The surface covered by this nanobody combined a helix, the loop leading into it and a neighbouring patch of strands. It belonged to a YCII-related domain-containing protein from Propionibacteriales, of which the sequence shown may be one domain. All structures and binding outcomes here were computed, and none was measured in an experiment.

Target: MQFLISVMGDETGTATPEELAATAEFNQRLEAAGQFVFVDGLAAPSTATVVDARGEAPVITDGPFLETKEYLAGFWIIEAPDRETALRLAAEGSKACNGVVEVRPFQTL

Starting nanobody: DVQLQESGGGLVQAGGSLRLSCAASGSISYFLQVGWWRQAPGKEREFVARILQNGTIDLADSVKGRFTISIDSAENTLALQMNRLKPEDTAVYYCFAKFFSMYWGQGTQVTVSS

Residues are numbered sequentially along each chain, without an antibody numbering scheme. On the target, the loop carried T14 and A15, the helix presented L20, A21, T23 and A24, and the strands contributed V7, V39, D40, G74 and W76, with C97 nearby in another helix. The nanobody's CDR1 lay mainly against the first helix, while CDR3 reached across to the strands. Each variant was compared with the reference, the best design up to that point, which at first was the starting nanobody.

## Y103->N

Replacing CDR3 residue Y103 with asparagine weakened predicted binding. The tyrosine had rested against target T14 and hydrogen bonded to the backbone of A15. Asparagine can also form hydrogen bonds, but may have been too short to make this one. The variant could not be placed confidently on the target, so its own contacts were unknown.

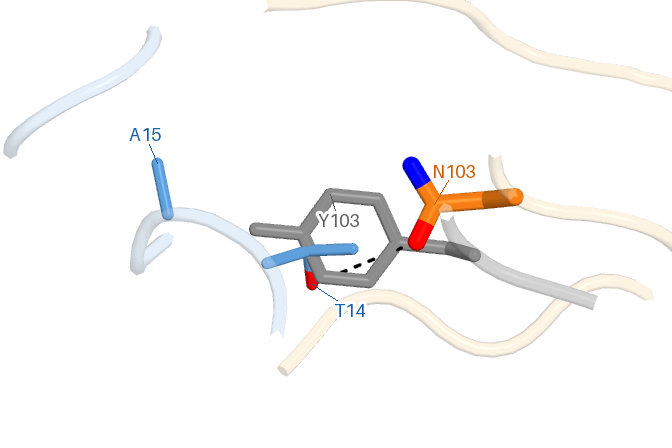
Y103->N beside target T14 and A15, with the old side chain in gray, the new one in orange and target residues in blue. Here and below, any dashes link polar atoms that lie close in one sampled model; the description keeps to bonds found in a majority of the models.

## K98->R

The CDR3 replacement K98->R ranked lower. The lysine had formed a salt bridge with target D40, and the variant had no reliable binding geometry. Since arginine keeps the positive charge, the trouble probably lay in fitting its longer, broader side chain.

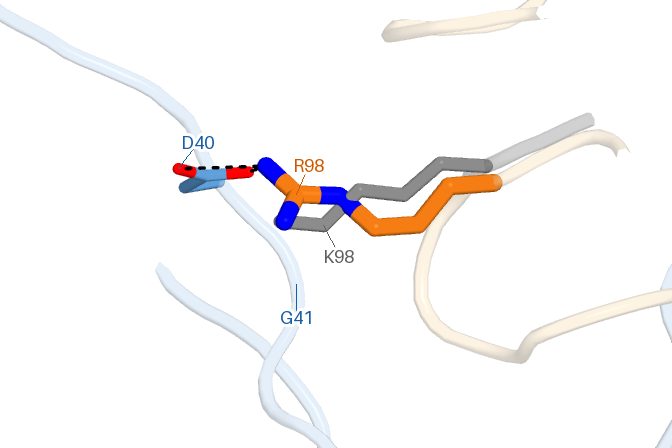
K98->R with target D40 and G41.

## F31->L

In CDR1, F31->L brought a large predicted loss. The phenylalanine had lain against L20 on the target helix, and with leucine the arrangement of the complex became uncertain. Both side chains are hydrophobic, which suggested that the ring's size or flat shape mattered too.

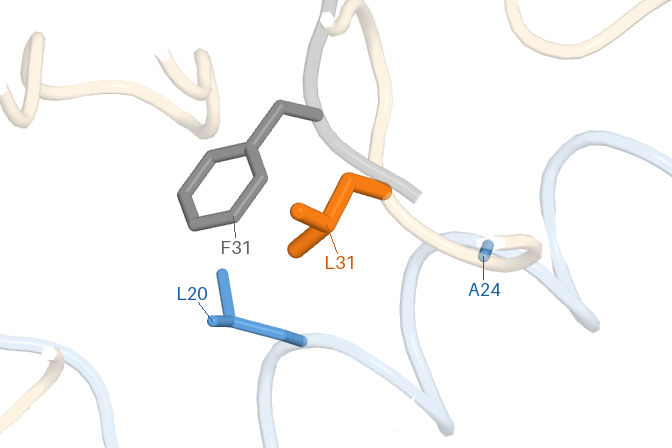
F31->L near target L20 and A24.

## Y30->K

Predicted binding was weaker with Y30->K in CDR1. Tyrosine had covered target L20, A21 and A24, whereas the lysine variant found no dependable placement. Those nonpolar residues offer nothing to pair with a charge, a plausible reason for the loss.

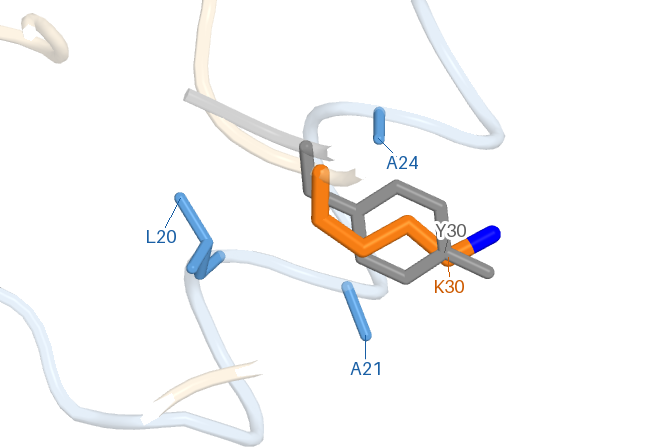
Y30->K facing target L20, A21 and A24.

## F99->Y

Adding a hydroxyl in CDR3 through F99->Y left the ranking about the same. Tyrosine kept the contacts with target A15, L20 and T23 and added a hydrogen bond to T23, while binder Q53 gained one to target N27. However, binder V2 lost its backbone hydrogen bond with A15, and Y103 left T14. The gains and losses may have cancelled, and the reference stayed.

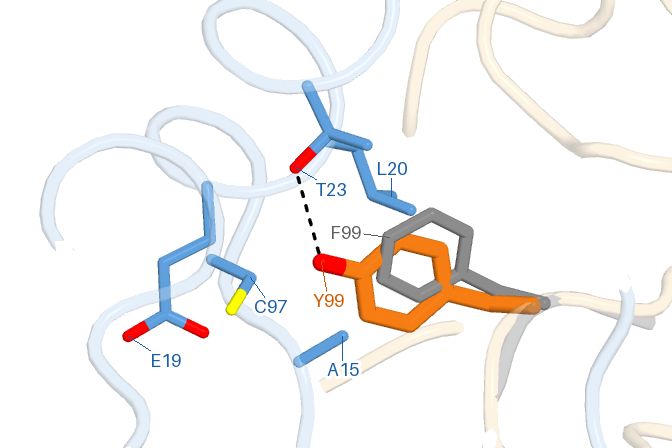
F99->Y among target A15, E19, L20, T23 and C97.

## F100->G

With F100->G in CDR3, the design ranked far lower. The ring had nestled among target V7, V39, D40, G74, W76 and C97, a largely nonpolar site. Glycine would leave that space empty and make the loop more flexible, either of which could explain why no convincing complex emerged.

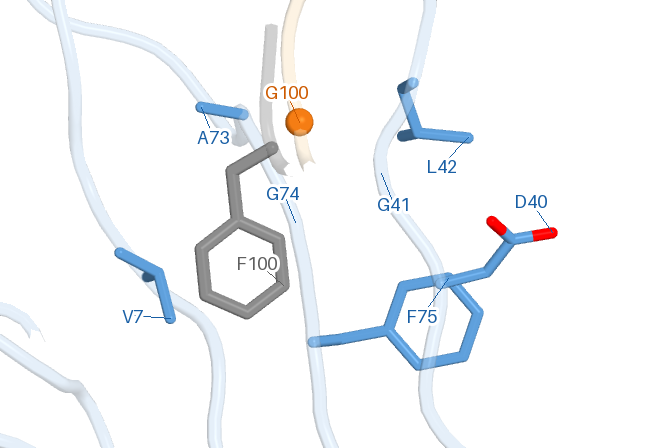
F100->G laid onto the earlier design's pose, with target V7, D40, G41, L42, A73, G74 and F75.

## F31->V

F31->V produced a large predicted loss. The ring that had met target L20 gave way to a short, branched side chain, and the nanobody's position became uncertain. As with leucine, hydrophobic character alone appeared insufficient.

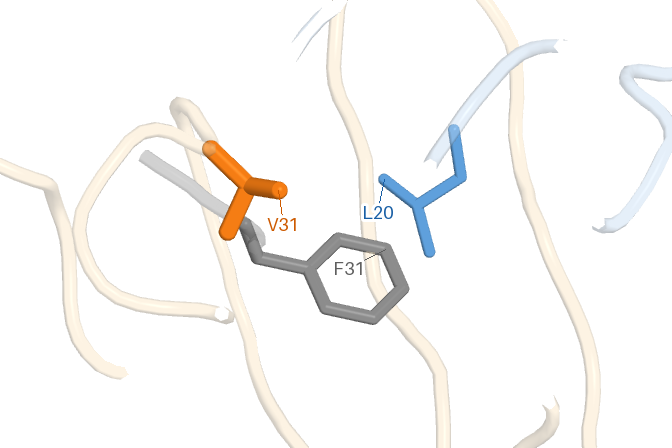
F31->V beside target L20.

## G26->D

The CDR1 replacement G26->D made little difference to predicted binding. Glycine had only grazed target P17 and L20, while aspartate settled against L20. Binder Q53 gained a hydrogen bond to target N27, and F100 reached G41. In exchange, binder V2 and Y103 lost their hydrogen bonds to A15, and Y103 lost T14. The contacts shifted without net benefit, and the replacement was not kept.

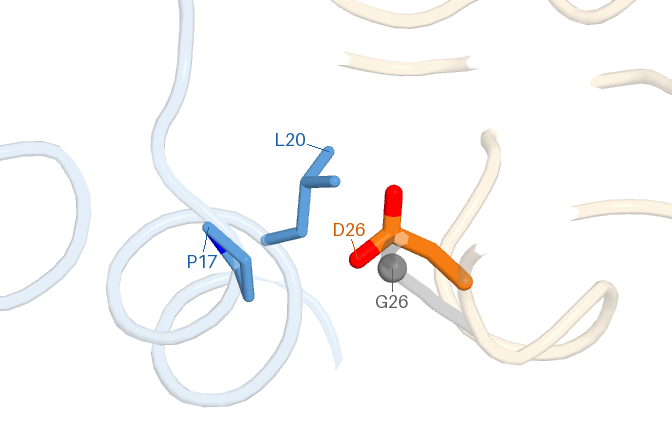
G26->D near target P17 and L20.

## S101->E

S101->E, in CDR3, ranked about level with the reference. Serine had skimmed target G13, and the longer glutamate reached T14. Meanwhile binder Y103 lost its own contact with T14, and V2 lost its backbone bond to A15. Glutamate seemed to trade one hold on the target loop for another, and it was not retained.

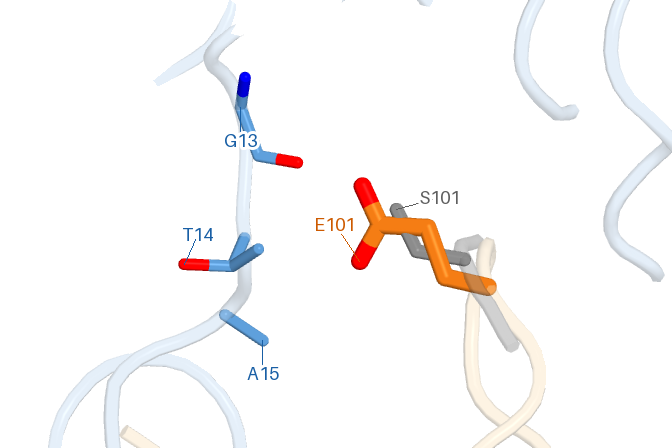
S101->E alongside target G13, T14 and A15.

## M102->E

Changing CDR3 residue M102 to glutamate gave a predicted gain. Methionine had made no consistent contact with the target, and glutamate only brushed A43, so the contacts did not explain the result. A charged side chain may simply have suited an exposed position better than a greasy one. This variant became the reference.

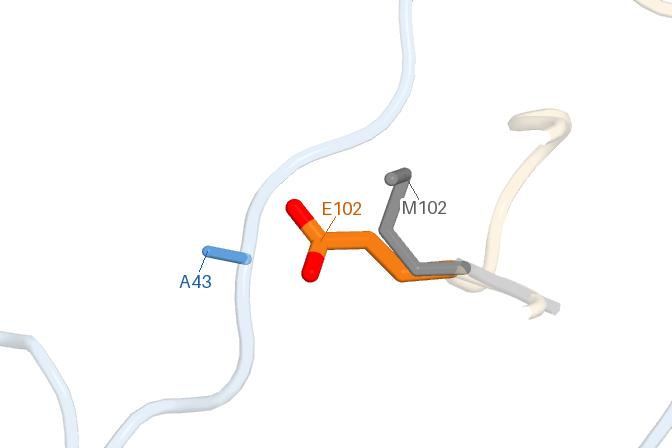
M102->E near target A43.

## Y30->N

Predicted binding grew stronger with Y30->N. Asparagine kept the contacts with target L20 and A24 but gave up the one with A21. Taken with the lysine result, this suggested that a compact, neutral side chain fitted against the helix better than a bulky or long, charged one. N30 joined E102 in the new reference.

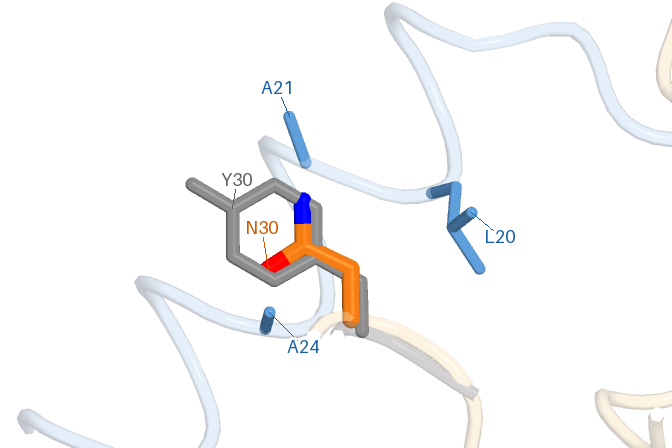
Y30->N against target L20, A21 and A24.

## Y103->E

The Y103->E variant ranked lower. Tyrosine's hydrogen bond to the backbone of target A15 disappeared, and glutamate made only glancing contact with T14 and A15. New contacts from binder D1 to target T14 and from V2 to P17 did not make up the difference. The losses with both asparagine and glutamate pointed to a need for tyrosine's reach and hydroxyl, or for the ring itself.

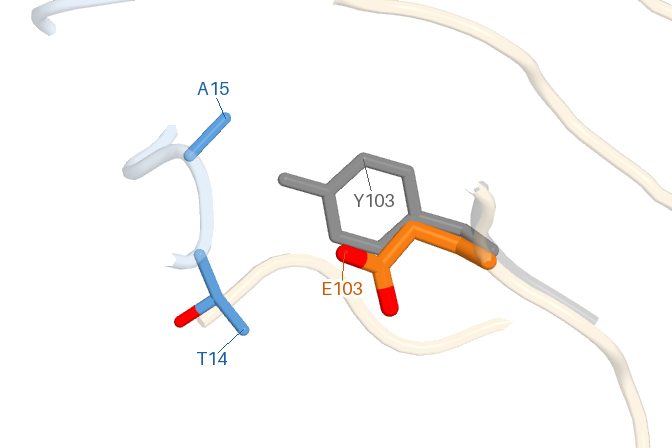
Y103->E beside target T14 and A15.

## F99->A

Trimming the side chain with F99->A left predicted binding essentially unchanged. The ring's contacts with target A15, L20 and T23 gave way to faint ones with L20 and G41. Binder K98, however, now touched G41 and hydrogen bonded to its backbone, which may have compensated. The reference kept F99, although a well-contacted ring had proved replaceable.

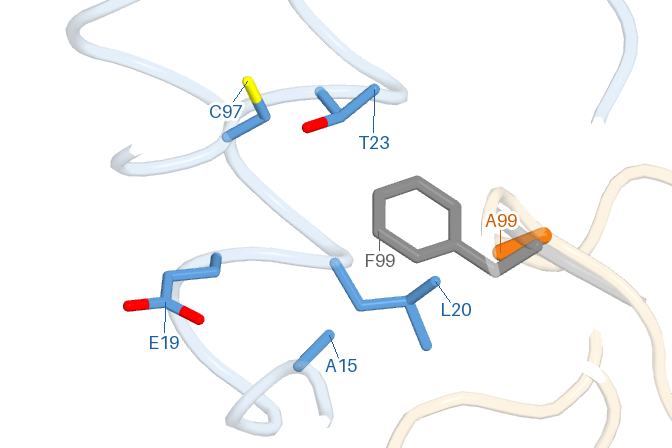
F99->A among target A15, E19, L20, T23 and C97.

## F31->V with N30 and E102

Tried on the updated reference, F31->V again ranked far lower. Without the phenylalanine against target L20, the complex had no trustworthy arrangement. The replacements at binder positions 30 and 102 had evidently not relieved the dependence on this ring.

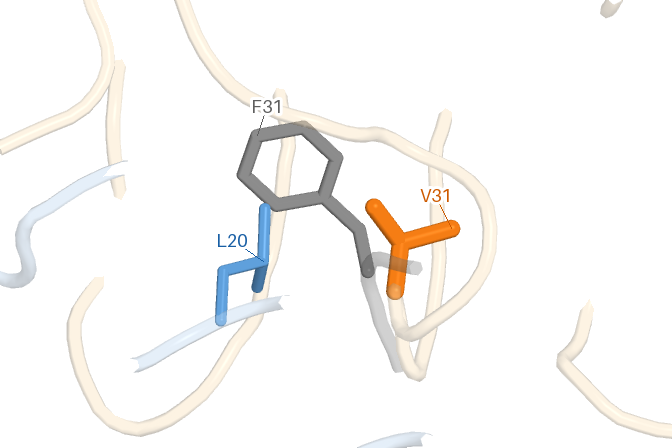
F31->V laid onto the earlier design's pose, with target L20.

## S27->F

S27->F in CDR1 brought neither a clear predicted gain nor a loss. Serine had no regular partner on the target, and phenylalanine came just within reach of L20, while binder D1 picked up target T14. The ring probably buried too little surface to help, and serine stayed.

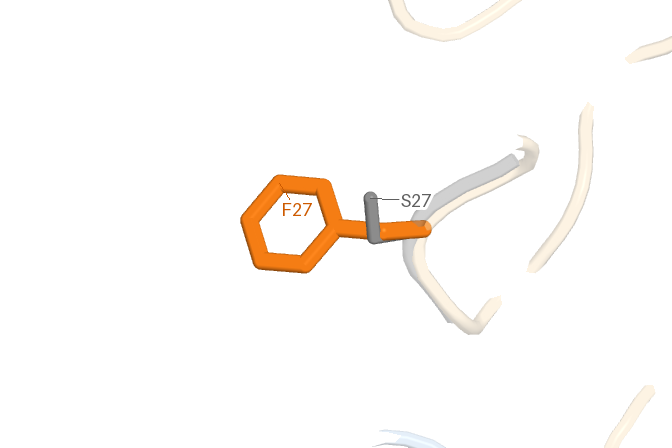
S27->F, with no target residue close enough to be drawn.

## G26->I

Predicted binding was much weaker after G26->I. Where glycine had scarcely met target P17, isoleucine pressed against P17 and L20, and binder N30 gained A21. But binder F31 lost L20, F99 lost A15, and V2 lost its backbone bond to A15. Aspartate had been tolerated here in the starting design without dislodging F31, so the bulky, branched isoleucine may have done harm by crowding that ring away from L20.

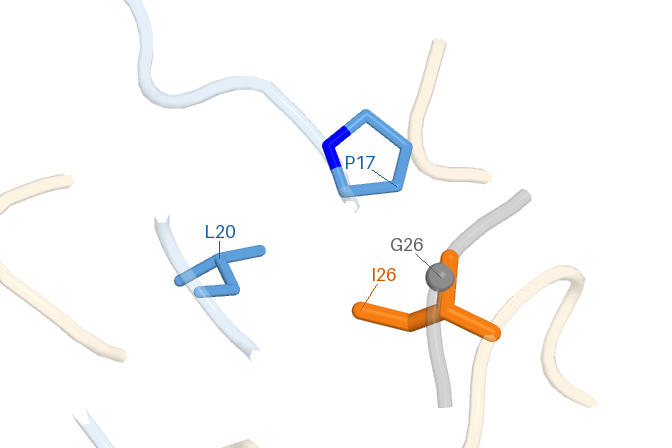
G26->I against target P17 and L20.

## F100->Q

A large predicted loss followed F100->Q. The ring's contacts with target V7, V39, D40, G74, W76 and C97 gave way to a complex that could not be modelled with confidence. Glutamine retains some bulk, but its polar amide is poorly suited to such surroundings. Together with glycine, it suggested that the site needed filling with a large nonpolar group.

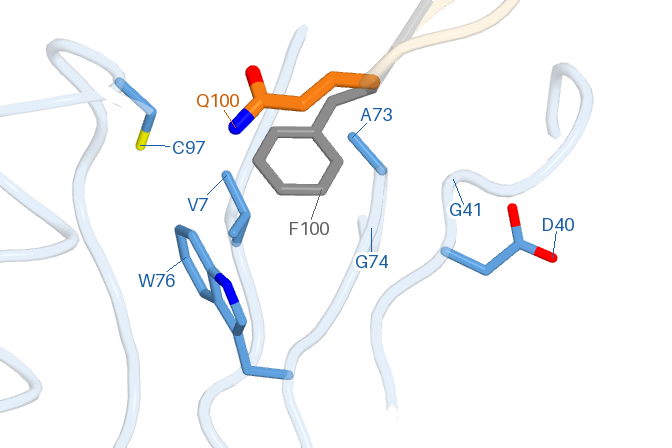
F100->Q laid onto the earlier design's pose, with target V7, D40, G41, A73, G74, W76 and C97.

## F31->A

The design ranked far lower with F31->A. A methyl group replaced the ring that had met target L20, and no well-defined complex resulted. Every smaller side chain tried here had fared badly, so F31 may have supported the shape of CDR1 as well as touching the target.

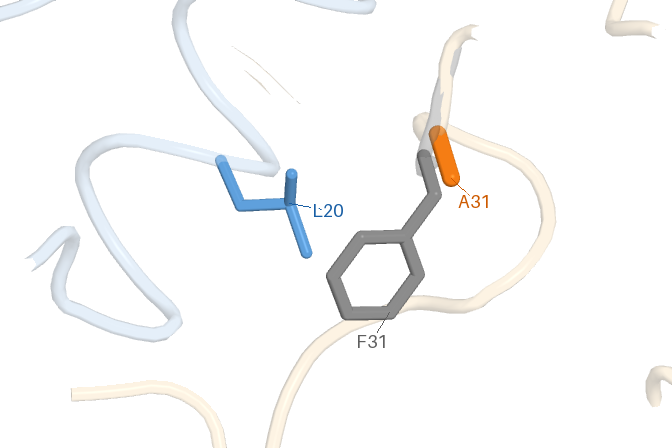
F31->A laid onto the earlier design's pose, with target L20.

## L32->F

L32->F in CDR1 yielded a predicted gain. Leucine had contacted only target D40, whereas phenylalanine kept D40 and also reached T23 and V39. The larger ring thus spanned helix and strand, probably filling space that leucine had left open. This variant became the reference.

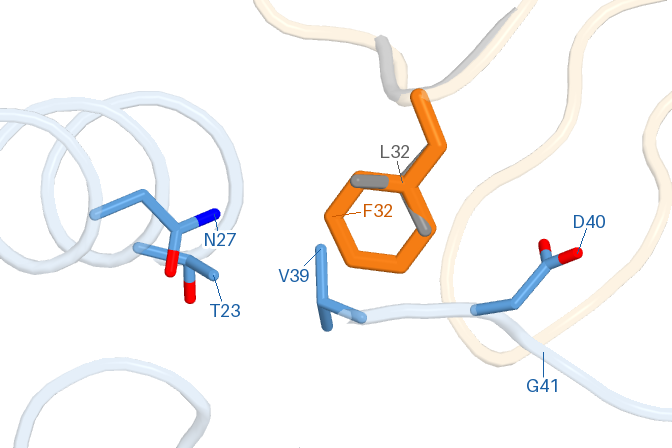
L32->F among target T23, N27, V39, D40 and G41.

## The resulting design and what the target favored

The best design overall carried Y30->N, L32->F and M102->E. It ranked far higher than the starting nanobody, although its predicted interface was only moderately confident.

Final nanobody: DVQLQESGGGLVQAGGSLRLSCAASGSISNFFQVGWWRQAPGKEREFVARILQNGTIDLADSVKGRFTISIDSAENTLALQMNRLKPEDTAVYYCFAKFFSEYWGQGTQVTVSS

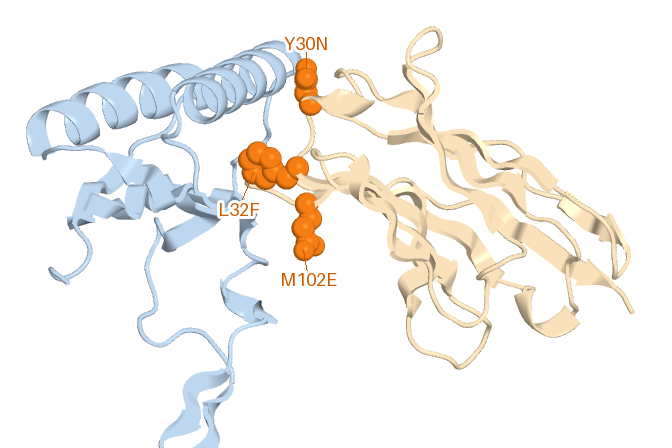
The whole final complex, with the target in pale blue, the binder in pale orange and the side chains that differ from the start as orange spheres.

The predictions favored a binder built around aromatic rings: F100 in the site lined by target V7, V39 and W76, F31 against L20, and F32 between T23 and the strand bearing V39 and D40. Around these, they favored lysine at binder position 98 for the salt bridge with target D40, and tyrosine at 103 for the hydrogen bond to the backbone of A15. A small, neutral asparagine suited position 30, and glutamate was preferred at 102 for reasons the contacts left open. Positions 27, 99 and 101 accepted the replacements tried, without predicted benefit.

The changes to avoid were smaller side chains at binder position 31, glycine or a polar amide at 100, arginine at 98, lysine at 30, shorter polar residues at 103 and isoleucine at 26. Added bulk was favored where it bridged the target's helix and strand while leaving the existing anchors in place.